Side-chain changes in a nanobody against a YCII-related protein

The target is a YCII-related domain-containing protein from the Terrabacteria group, possibly a single domain of a longer chain.

Target sequence: MLFMLIVKASKNSESGNFPDVNLIEAMNKYNENLINSGVRIMAKGLKPSSNGIRISYLKPGEKPVVTEGPFEEIQELIAGFIVIDVKSREEAIKWAMEMPDPQGYGEGQIELREFF

Its site combines helices, strands and loops, with hydrophobic side chains and accessible backbone among charged residues. The binder is a nanobody, and both chains are numbered sequentially rather than by an antibody scheme. None of these binders has been made or tested, and all structures and binding effects are predictions.

Starting design: EVQLVESGGGLVQPGGSLRLSCAASGFSDFEYYNIHWVRRAPGKGEELVARIFFYAGKTYYADSVKGRFTISADISKNTAYLQMNSLRVEDTAVYYCARSEAHYLFFFDYDDYDHWGQGTLVTVSS

Modelled complex:
Amino acid sequence: MLFMLIVKASKNSESGNFPDVNLIEAMNKYNENLINSGVRIMAKGLKPSSNGIRISYLKPGEKPVVTEGPFEEIQELIAGFIVIDVKSREEAIKWAMEMPDPQGYGEGQIELREFF
Amino acid sequence: EVQLVESGGGLVQPGGSLRLSCAASGFSDFEYYNIHWVRRAPGKGEELVARIFFYAGKTYYADSVKGRFTISADISKNTAYLQMNSLRVEDTAVYYCARSEAHYLFFFDYDDYDHWGQGTLVTVSS
Repeated sequence: MLFMLIVKASKNSESGNFPDVNLIEAMNKYNENLINSGVRIMAKGLKPSSNGIRISYLKPGEKPVVTEGPFEEIQELIAGFIVIDVKSREEAIKWAMEMPDPQGYGEGQIELREFF
Repeated sequence: EVQLVESGGGLVQPGGSLRLSCAASGFSDFEYYNIHWVRRAPGKGEELVARIFFYAGKTYYADSVKGRFTISADISKNTAYLQMNSLRVEDTAVYYCARSEAHYLFFFDYDDYDHWGQGTLVTVSS
């Protein structure tokens, strides 16, 4: 069963700054555990939304509107994701609960979503 | 334009030493990138030899080179080094410097190289 662990953005990740080395170590250890367990399929970070564009379909039949970042709804933005292949939804929730606070400041949020 | 320029390759006898350099230019924040040494021997694929992420003080070595090779960096010169000691005939390869972006969600296990040097030839032979 494939799931995406979606790591939401924070003000710090949107600024492009690296977190302190303790968070980096904790996330590195978490990723090593995923790899050693054979469940990690893919992991990618995204650049801040200042590098992004939105394409919005606001009216039927009209051309979409293009807007450039940065975007204001920071906790709705994605900082990165990890795709895991696990035996059950319960296993996916267990891995999600084991992730350290990915923003390190009590601002982190993870969304767990299953692939079709 | 991002550039990585290797130097320090050459001919050396078994048991000898060489020091490779990878001079980086065209980007800021050198300490926040992964810098890799990757080698390619005739008839073999690419082998990740060593990696450094200076900001977190993290290094990686292939089992084939552990205890013999040391990766380091001088941030003031935007340069990474590979000190190669106790060289063996099987270390003969073209050695490439490569860069990858680091991200706080994942480090060190991602072979997503975005820039490569031209390579420097190391030959270990009697």

At the start, the binder's Tyr32 in CDR1, Phe53 and Tyr55 in CDR2, and Ala102 in CDR3 gather around target Phe18. Further along CDR3, His103, Leu105 and Phe106 lie against the target's strands. Salt bridges join binder Lys58, Glu101 and Asp112 to target Glu25, Lys47 and Lys44, respectively. This design is the first running best, and each variant is built on the running best and compared with it.

The Y55V and A56T changes in CDR2 are together predicted to compromise affinity for the target. Tyr55 rests on target Phe18, Val21 and Ile24 and hydrogen-bonds to the backbone of Pro19, while Ala56 only grazes the nearby helix. Valine lacks both the reach and the hydroxyl of tyrosine, a plausible cause, but the variant has no reliable modelled pose to confirm it.

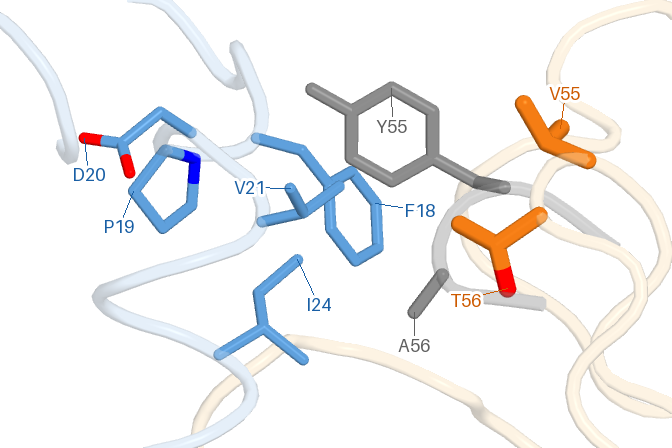
Y55V and A56T laid onto the earlier design's pose, with old side chains in gray, new ones in orange, and target Phe18, Pro19, Val21 and Ile24 in blue. The close-ups each come from a single predicted structure, whose polar contacts are dashed; the text goes by what most predictions agree on, which may be fewer bonds.

K58N with Y110L probably impairs binding, according to the prediction. Asparagine removes the charge that CDR2's Lys58 offers to target Glu25, whereas Tyr110 in CDR3 has no lasting contact to lose. The variant cannot be placed with confidence, and either change could be responsible.

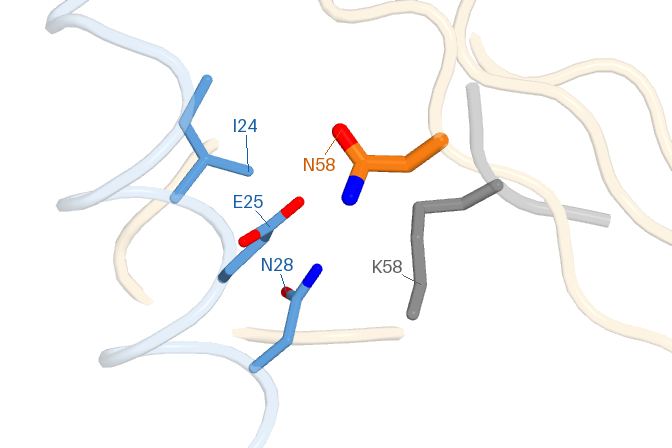
K58N beside target Ile24, Glu25 and Asn28.

For F106Q with F107K, the computed result is a regression from the running best. In CDR3, Phe106 covers target Ala43, Lys44 and Gly45, and Phe107 brushes target Asn28. A flat ring suits a strand surface with such small residues, and flexible polar chains may cover it less well, although their positions are uncertain.

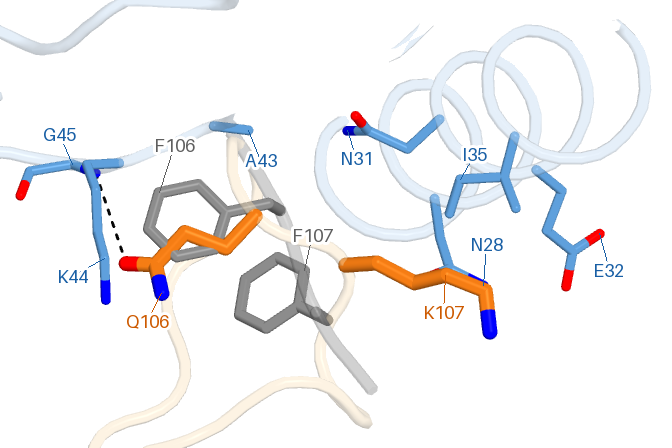
F106Q and F107K with target Asn28, Asn31, Ala43, Lys44 and Gly45.

With Y55V and E101D, the modelled association with the target seems to deteriorate. The binder again gives up the tyrosine that meets target Phe18, Pro19, Val21 and Ile24, and the shorter acid in CDR3 may struggle to reach target Lys47. No dependable pose emerges. Suspicion falls on Y55V, now shared by two poorer variants, but neither isolates it.

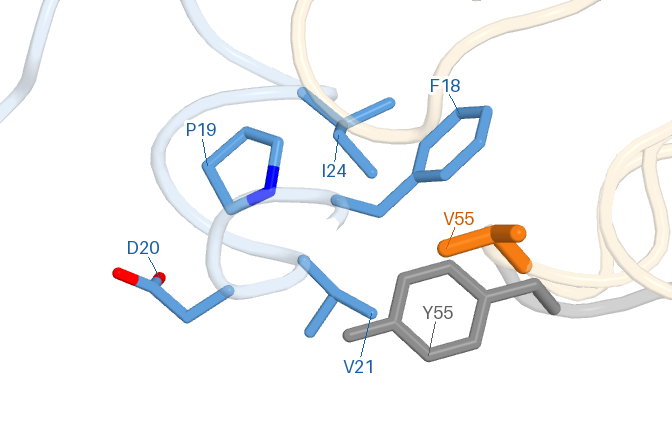
Y55V overlaid on the earlier design's pose, near target Phe18, Pro19, Val21 and Ile24.

The F107I and Y110W changes are expected to lower affinity. Neither CDR3 position does much at the interface in the running best: Phe107 skims target Asn28, and Tyr110 has no consistent target partner. With the new arrangement unresolved, the contacts do not explain the loss.

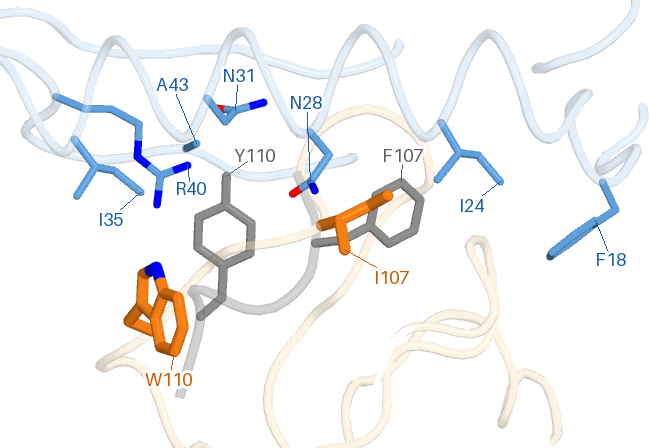
F107I and Y110W with target Phe18, Ile24, Asn28, Ile35 and Arg40.

K58Y with F106N probably makes little difference to predicted binding. Tyr58 replaces the salt bridge with packing against target Ile24, Glu25 and Asn28 and a hydrogen bond to the Glu25 backbone. Asn106 keeps target Ala43 but loses Lys44 and Gly45. Elsewhere, binder Ala56 settles on target Ile24, and binder Phe108 on target Asn28 and Glu32. Gains along the helix may offset losses on the strand. Neither change is carried forward.

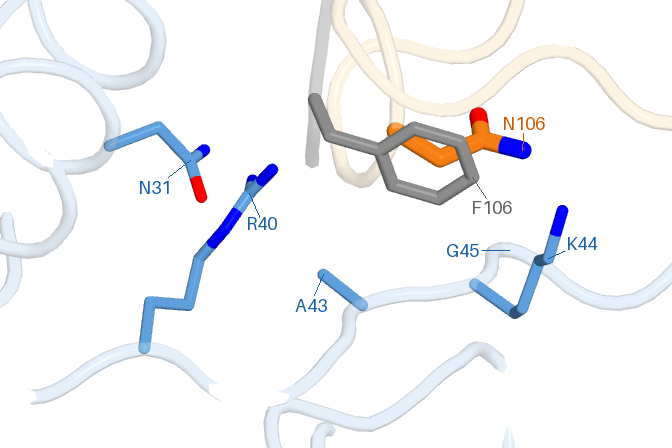
F106N beside target Asn31, Arg40, Ala43, Lys44 and Gly45.

F108L with Y110D comes out as a predicted step down from the running best. Neither of the original CDR3 rings touches the target consistently, and the variant's placement is unclear. The rings might support the loop's shape, but direct contacts offer no explanation.

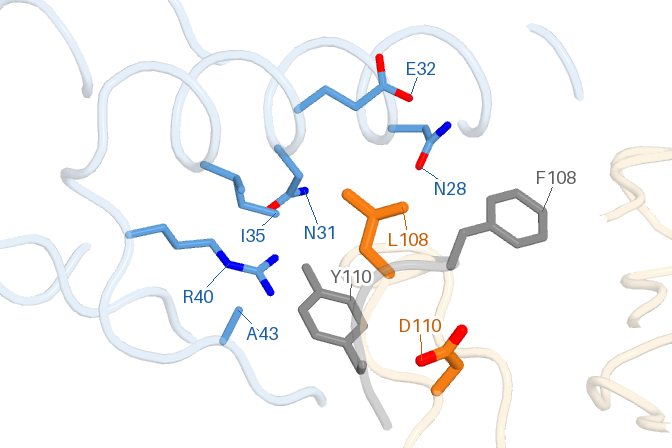
F108L and Y110D near target Asn28, Asn31, Glu32, Ile35 and Arg40.

With L105D and D109Q in CDR3, the computed association appears to weaken. Leu105 sits against target Val7 and Gly80, with its backbone hydrogen-bonded to target Asn31, while Asp109 only just reaches target Arg40. Putting a carboxylate into leucine's nonpolar surroundings is likely to be costly because it must shed water. That remains an inference, given the paired changes and the lack of a trustworthy pose.

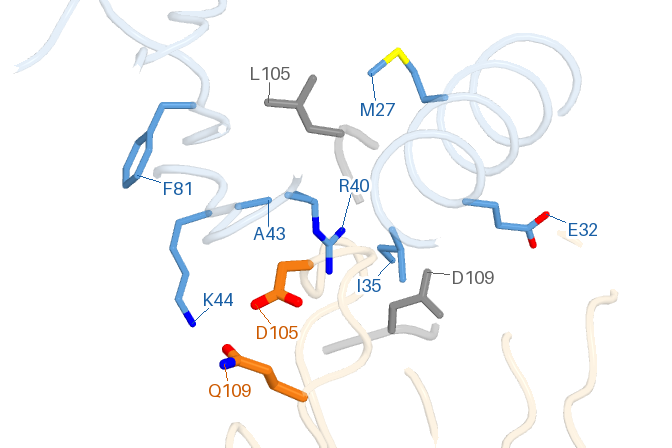
L105D and D109Q laid onto the earlier design's pose, with target Met27, Ile35, Arg40 and Phe81.

The F53I and D112P changes are predicted to reduce affinity. Phe53 in CDR2 leans on target Phe18 and Ile24, and Asp112 in CDR3 pairs with target Lys44. Isoleucine gives up the aromatic face, while proline removes the charge and restricts the backbone. Either could matter, and the modelled complex is too uncertain to say which.

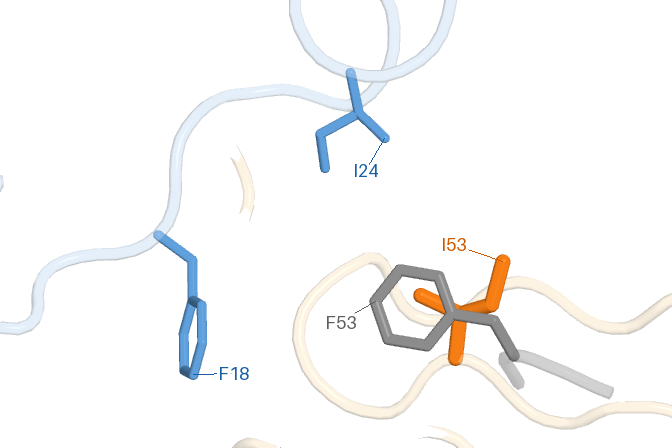
F53I next to target Phe18 and Ile24.

D109W alone probably impairs binding, as modelled. The binder's Asp109 makes only marginal contact with target Arg40, and the variant finds no convincing pose. The bulky indole may fit poorly, or the aspartate may contribute more than its light contact suggests.

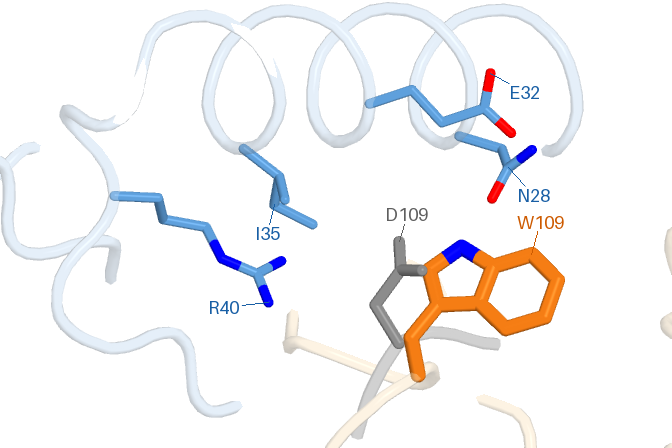
D109W overlaid on the earlier design's pose, near target Asn28, Glu32, Ile35 and Arg40.

For D109S, the prediction is also a regression from the running best, again without a settled pose. Serine is small and polar, so bulk cannot account for both results at this position. A reading that fits both is that the binder's aspartate helps through attraction to target Arg40 or by shaping CDR3.

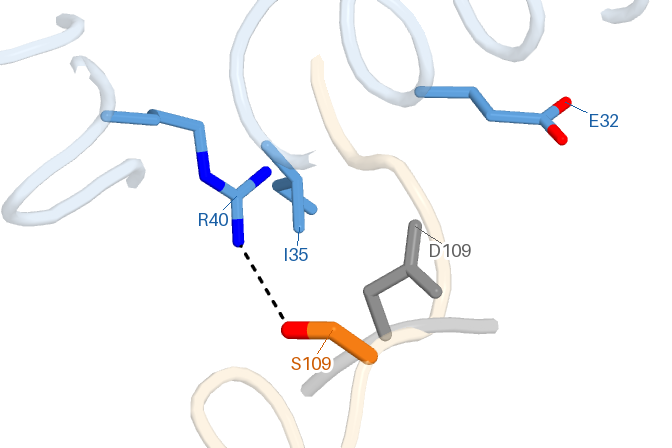
D109S with target Glu32, Ile35 and Arg40.

With Y32F and K58I, the predicted association seems to improve. Phe32 keeps the CDR1 contact with target Phe18. Ile58 exchanges the salt bridge for packing on target Ile24, Glu25 and Asn28, and binder Ala56 closes onto Ile24. Tyr58 covers the same residues in the earlier variant, which suggests that this helix accepts packing in place of a charge pair, though the two present changes cannot be credited separately. Both enter the running best.

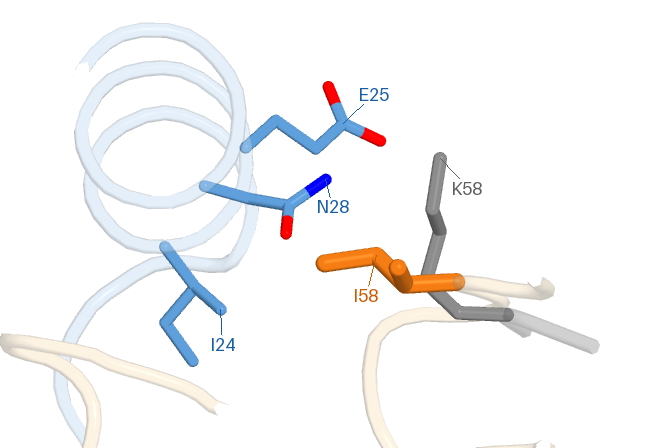
K58I against target Ile24, Glu25 and Asn28.

The Y55S change is predicted to compromise affinity severely. This time binder Tyr55 is replaced on its own, and no credible pose remains. Serine retains a hydroxyl but is presumably too short to reach the backbone of target Pro19 or to cover Phe18, Val21 and Ile24. A need for the long aromatic side chain would fit the valine variants as well.

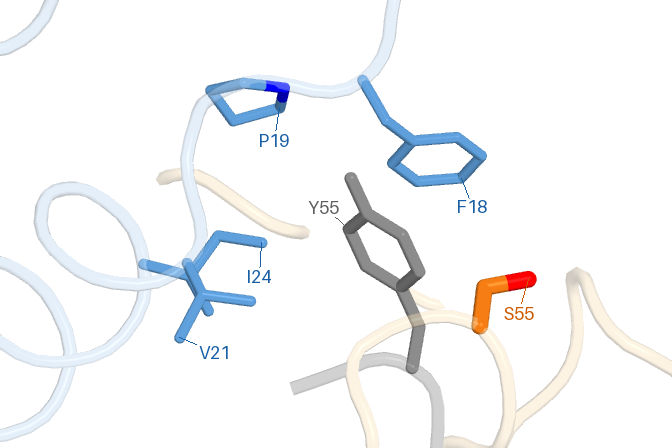
Y55S with target Phe18, Pro19, Val21 and Ile24.

F106R probably weakens binding, going by the prediction. It replaces the ring lying over target Ala43, Lys44 and Gly45 with a flexible, positively charged chain whose placement is uncertain. Repulsion from Lys44 is possible, but poorer coverage of the strand would also fit the glutamine and asparagine variants.

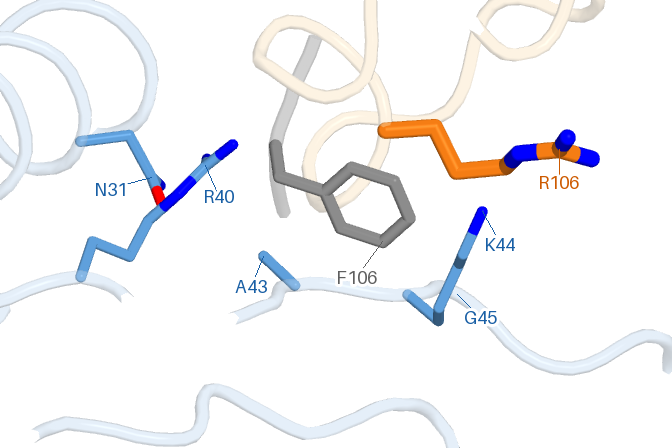
F106R near target Arg40, Ala43, Lys44 and Gly45.

H103L registers as a computed decline from the running best. The binder's His103 lies against target Gly45, where the absence of a side chain leaves backbone accessible. A flat, polar imidazole may suit that surface better than a branched hydrocarbon, although the leucine variant gives no firm structure to compare.

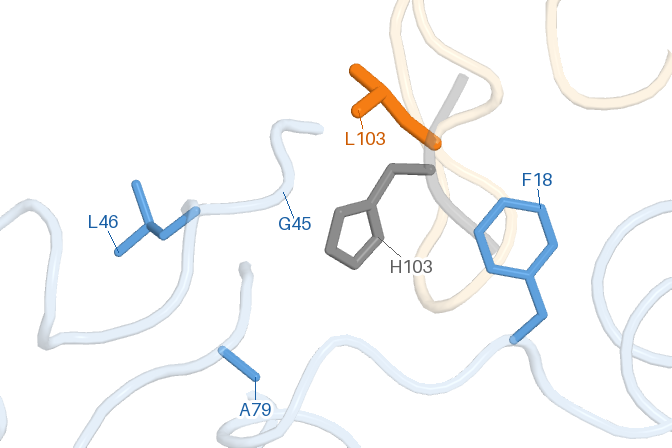
H103L with target Phe18, Gly45, Leu46 and Ala79.

With F54P, the modelled association seems to strengthen. Neither phenylalanine nor proline at this CDR2 position keeps contact with the target, so contacts do not account for the gain. Proline may steady the loop between binder Phe53 and Tyr55, both of which do meet the target. F54P joins the running best.

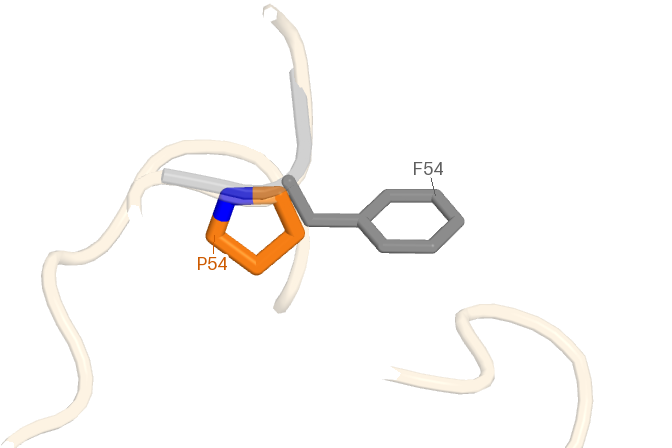
F54P, with no target residue close enough to be drawn.

The Y104W and F107V changes in CDR3 are together predicted to boost affinity. In the running best, Tyr104 contacts target Ser13, Phe18 and Pro19 and hydrogen-bonds to target Gln103. Trp104 loses that bond but keeps the packing and extends it to target Ile24 and Gln103. Phe107, which by now rests on Ile24, becomes a valine that hardly reaches it, so the smaller residue may be making room for the larger. Binder Leu105 also gains target Met27 and binder Phe106 gains target Asn31, while the salt bridge from Asp112 to target Lys44 disappears. Both changes are carried forward.

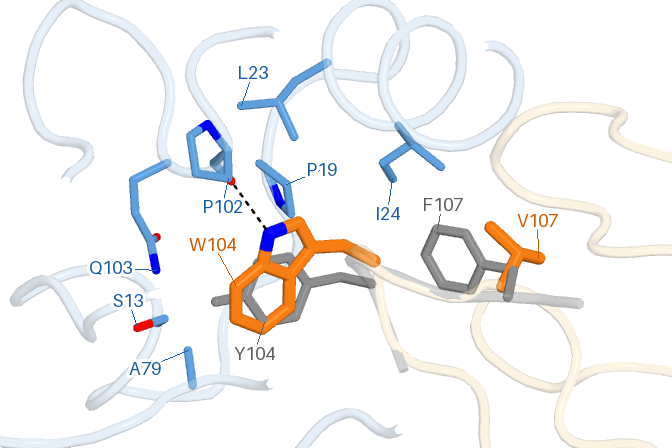
Y104W and F107V with target Ser13, Pro19, Ile24 and Gln103.

E101D with H103A probably impairs binding, and the predicted loss is large. Glu101 forms a salt bridge with target Lys47, which the shorter Asp101 scarcely reaches. His103 at this stage both covers target Gly45 and hydrogen-bonds to the backbone of Leu46 and Ala79, whereas alanine keeps only a faint touch on Gly45. Binder Trp104 also loses target Ile24, and binder Leu105 loses target Met27 and its backbone bond to Asn31. This suggests that one or both original residues help seat the rest of CDR3.

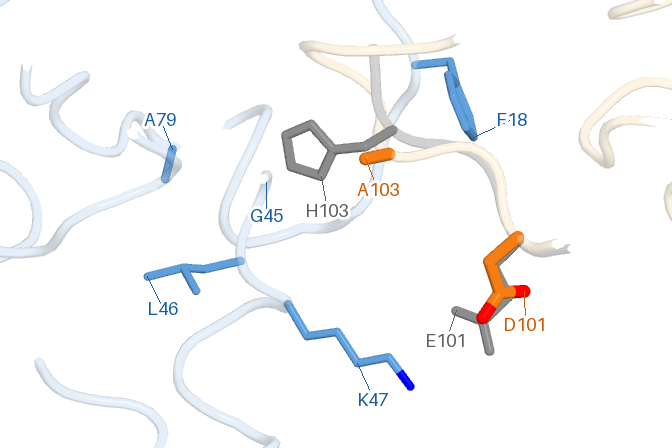
E101D and H103A with target Gly45, Leu46, Lys47 and Ala79.

The best design overall carries Y32F, F54P, K58I, Y104W and F107V. It is predicted to bind far better than the start, with moderate confidence in the modelled interface.

Final design: EVQLVESGGGLVQPGGSLRLSCAASGFSDFEFYNIHWVRRAPGKGEELVARIFPYAGITYYADSVKGRFTISADISKNTAYLQMNSLRVEDTAVYYCARSEAHWLFVFDYDDYDHWGQGTLVTVSS

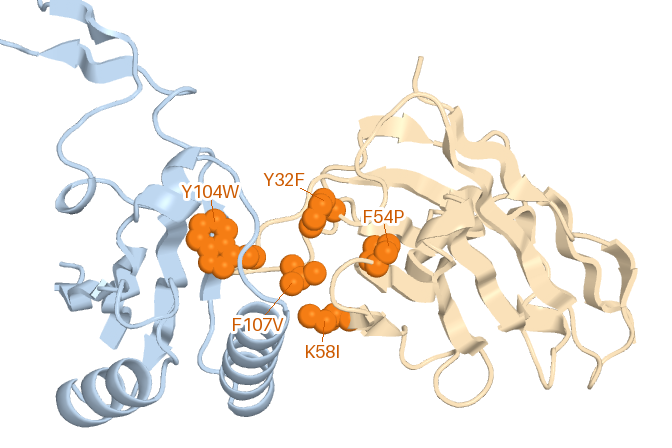
The whole final complex, with the target in pale blue, the binder in pale orange and side chains that differ from the start as orange spheres.

For this target, the predictions favor hydrophobic cover over its Phe18 and Ile24. The binder supplies this with aromatic rings at 32, 53, 55 and 104, and the clearest case is Tyr55, which also bonds to the backbone of target Pro19. Isoleucine at 58 along the helix is favored together with Phe32, tryptophan at 104 together with Val107, and proline at 54 despite its lack of target contact. Toward the target's strands, the preferred binder residues are a glutamate at 101 long enough to reach target Lys47, a histidine at 103 that can bond to backbone, a nonpolar leucine at 105 and a flat phenylalanine at 106.

The predictions argue against shortening binder Tyr55, putting aliphatic residues at 103, or introducing charge at 105 or 106, though the evidence at 105 comes only from a paired change. They also favor leaving binder Phe108, Asp109 and Tyr110 in place, however little these touch the target. The salt bridges to target Glu25 and Lys44 appear expendable when packing grows elsewhere.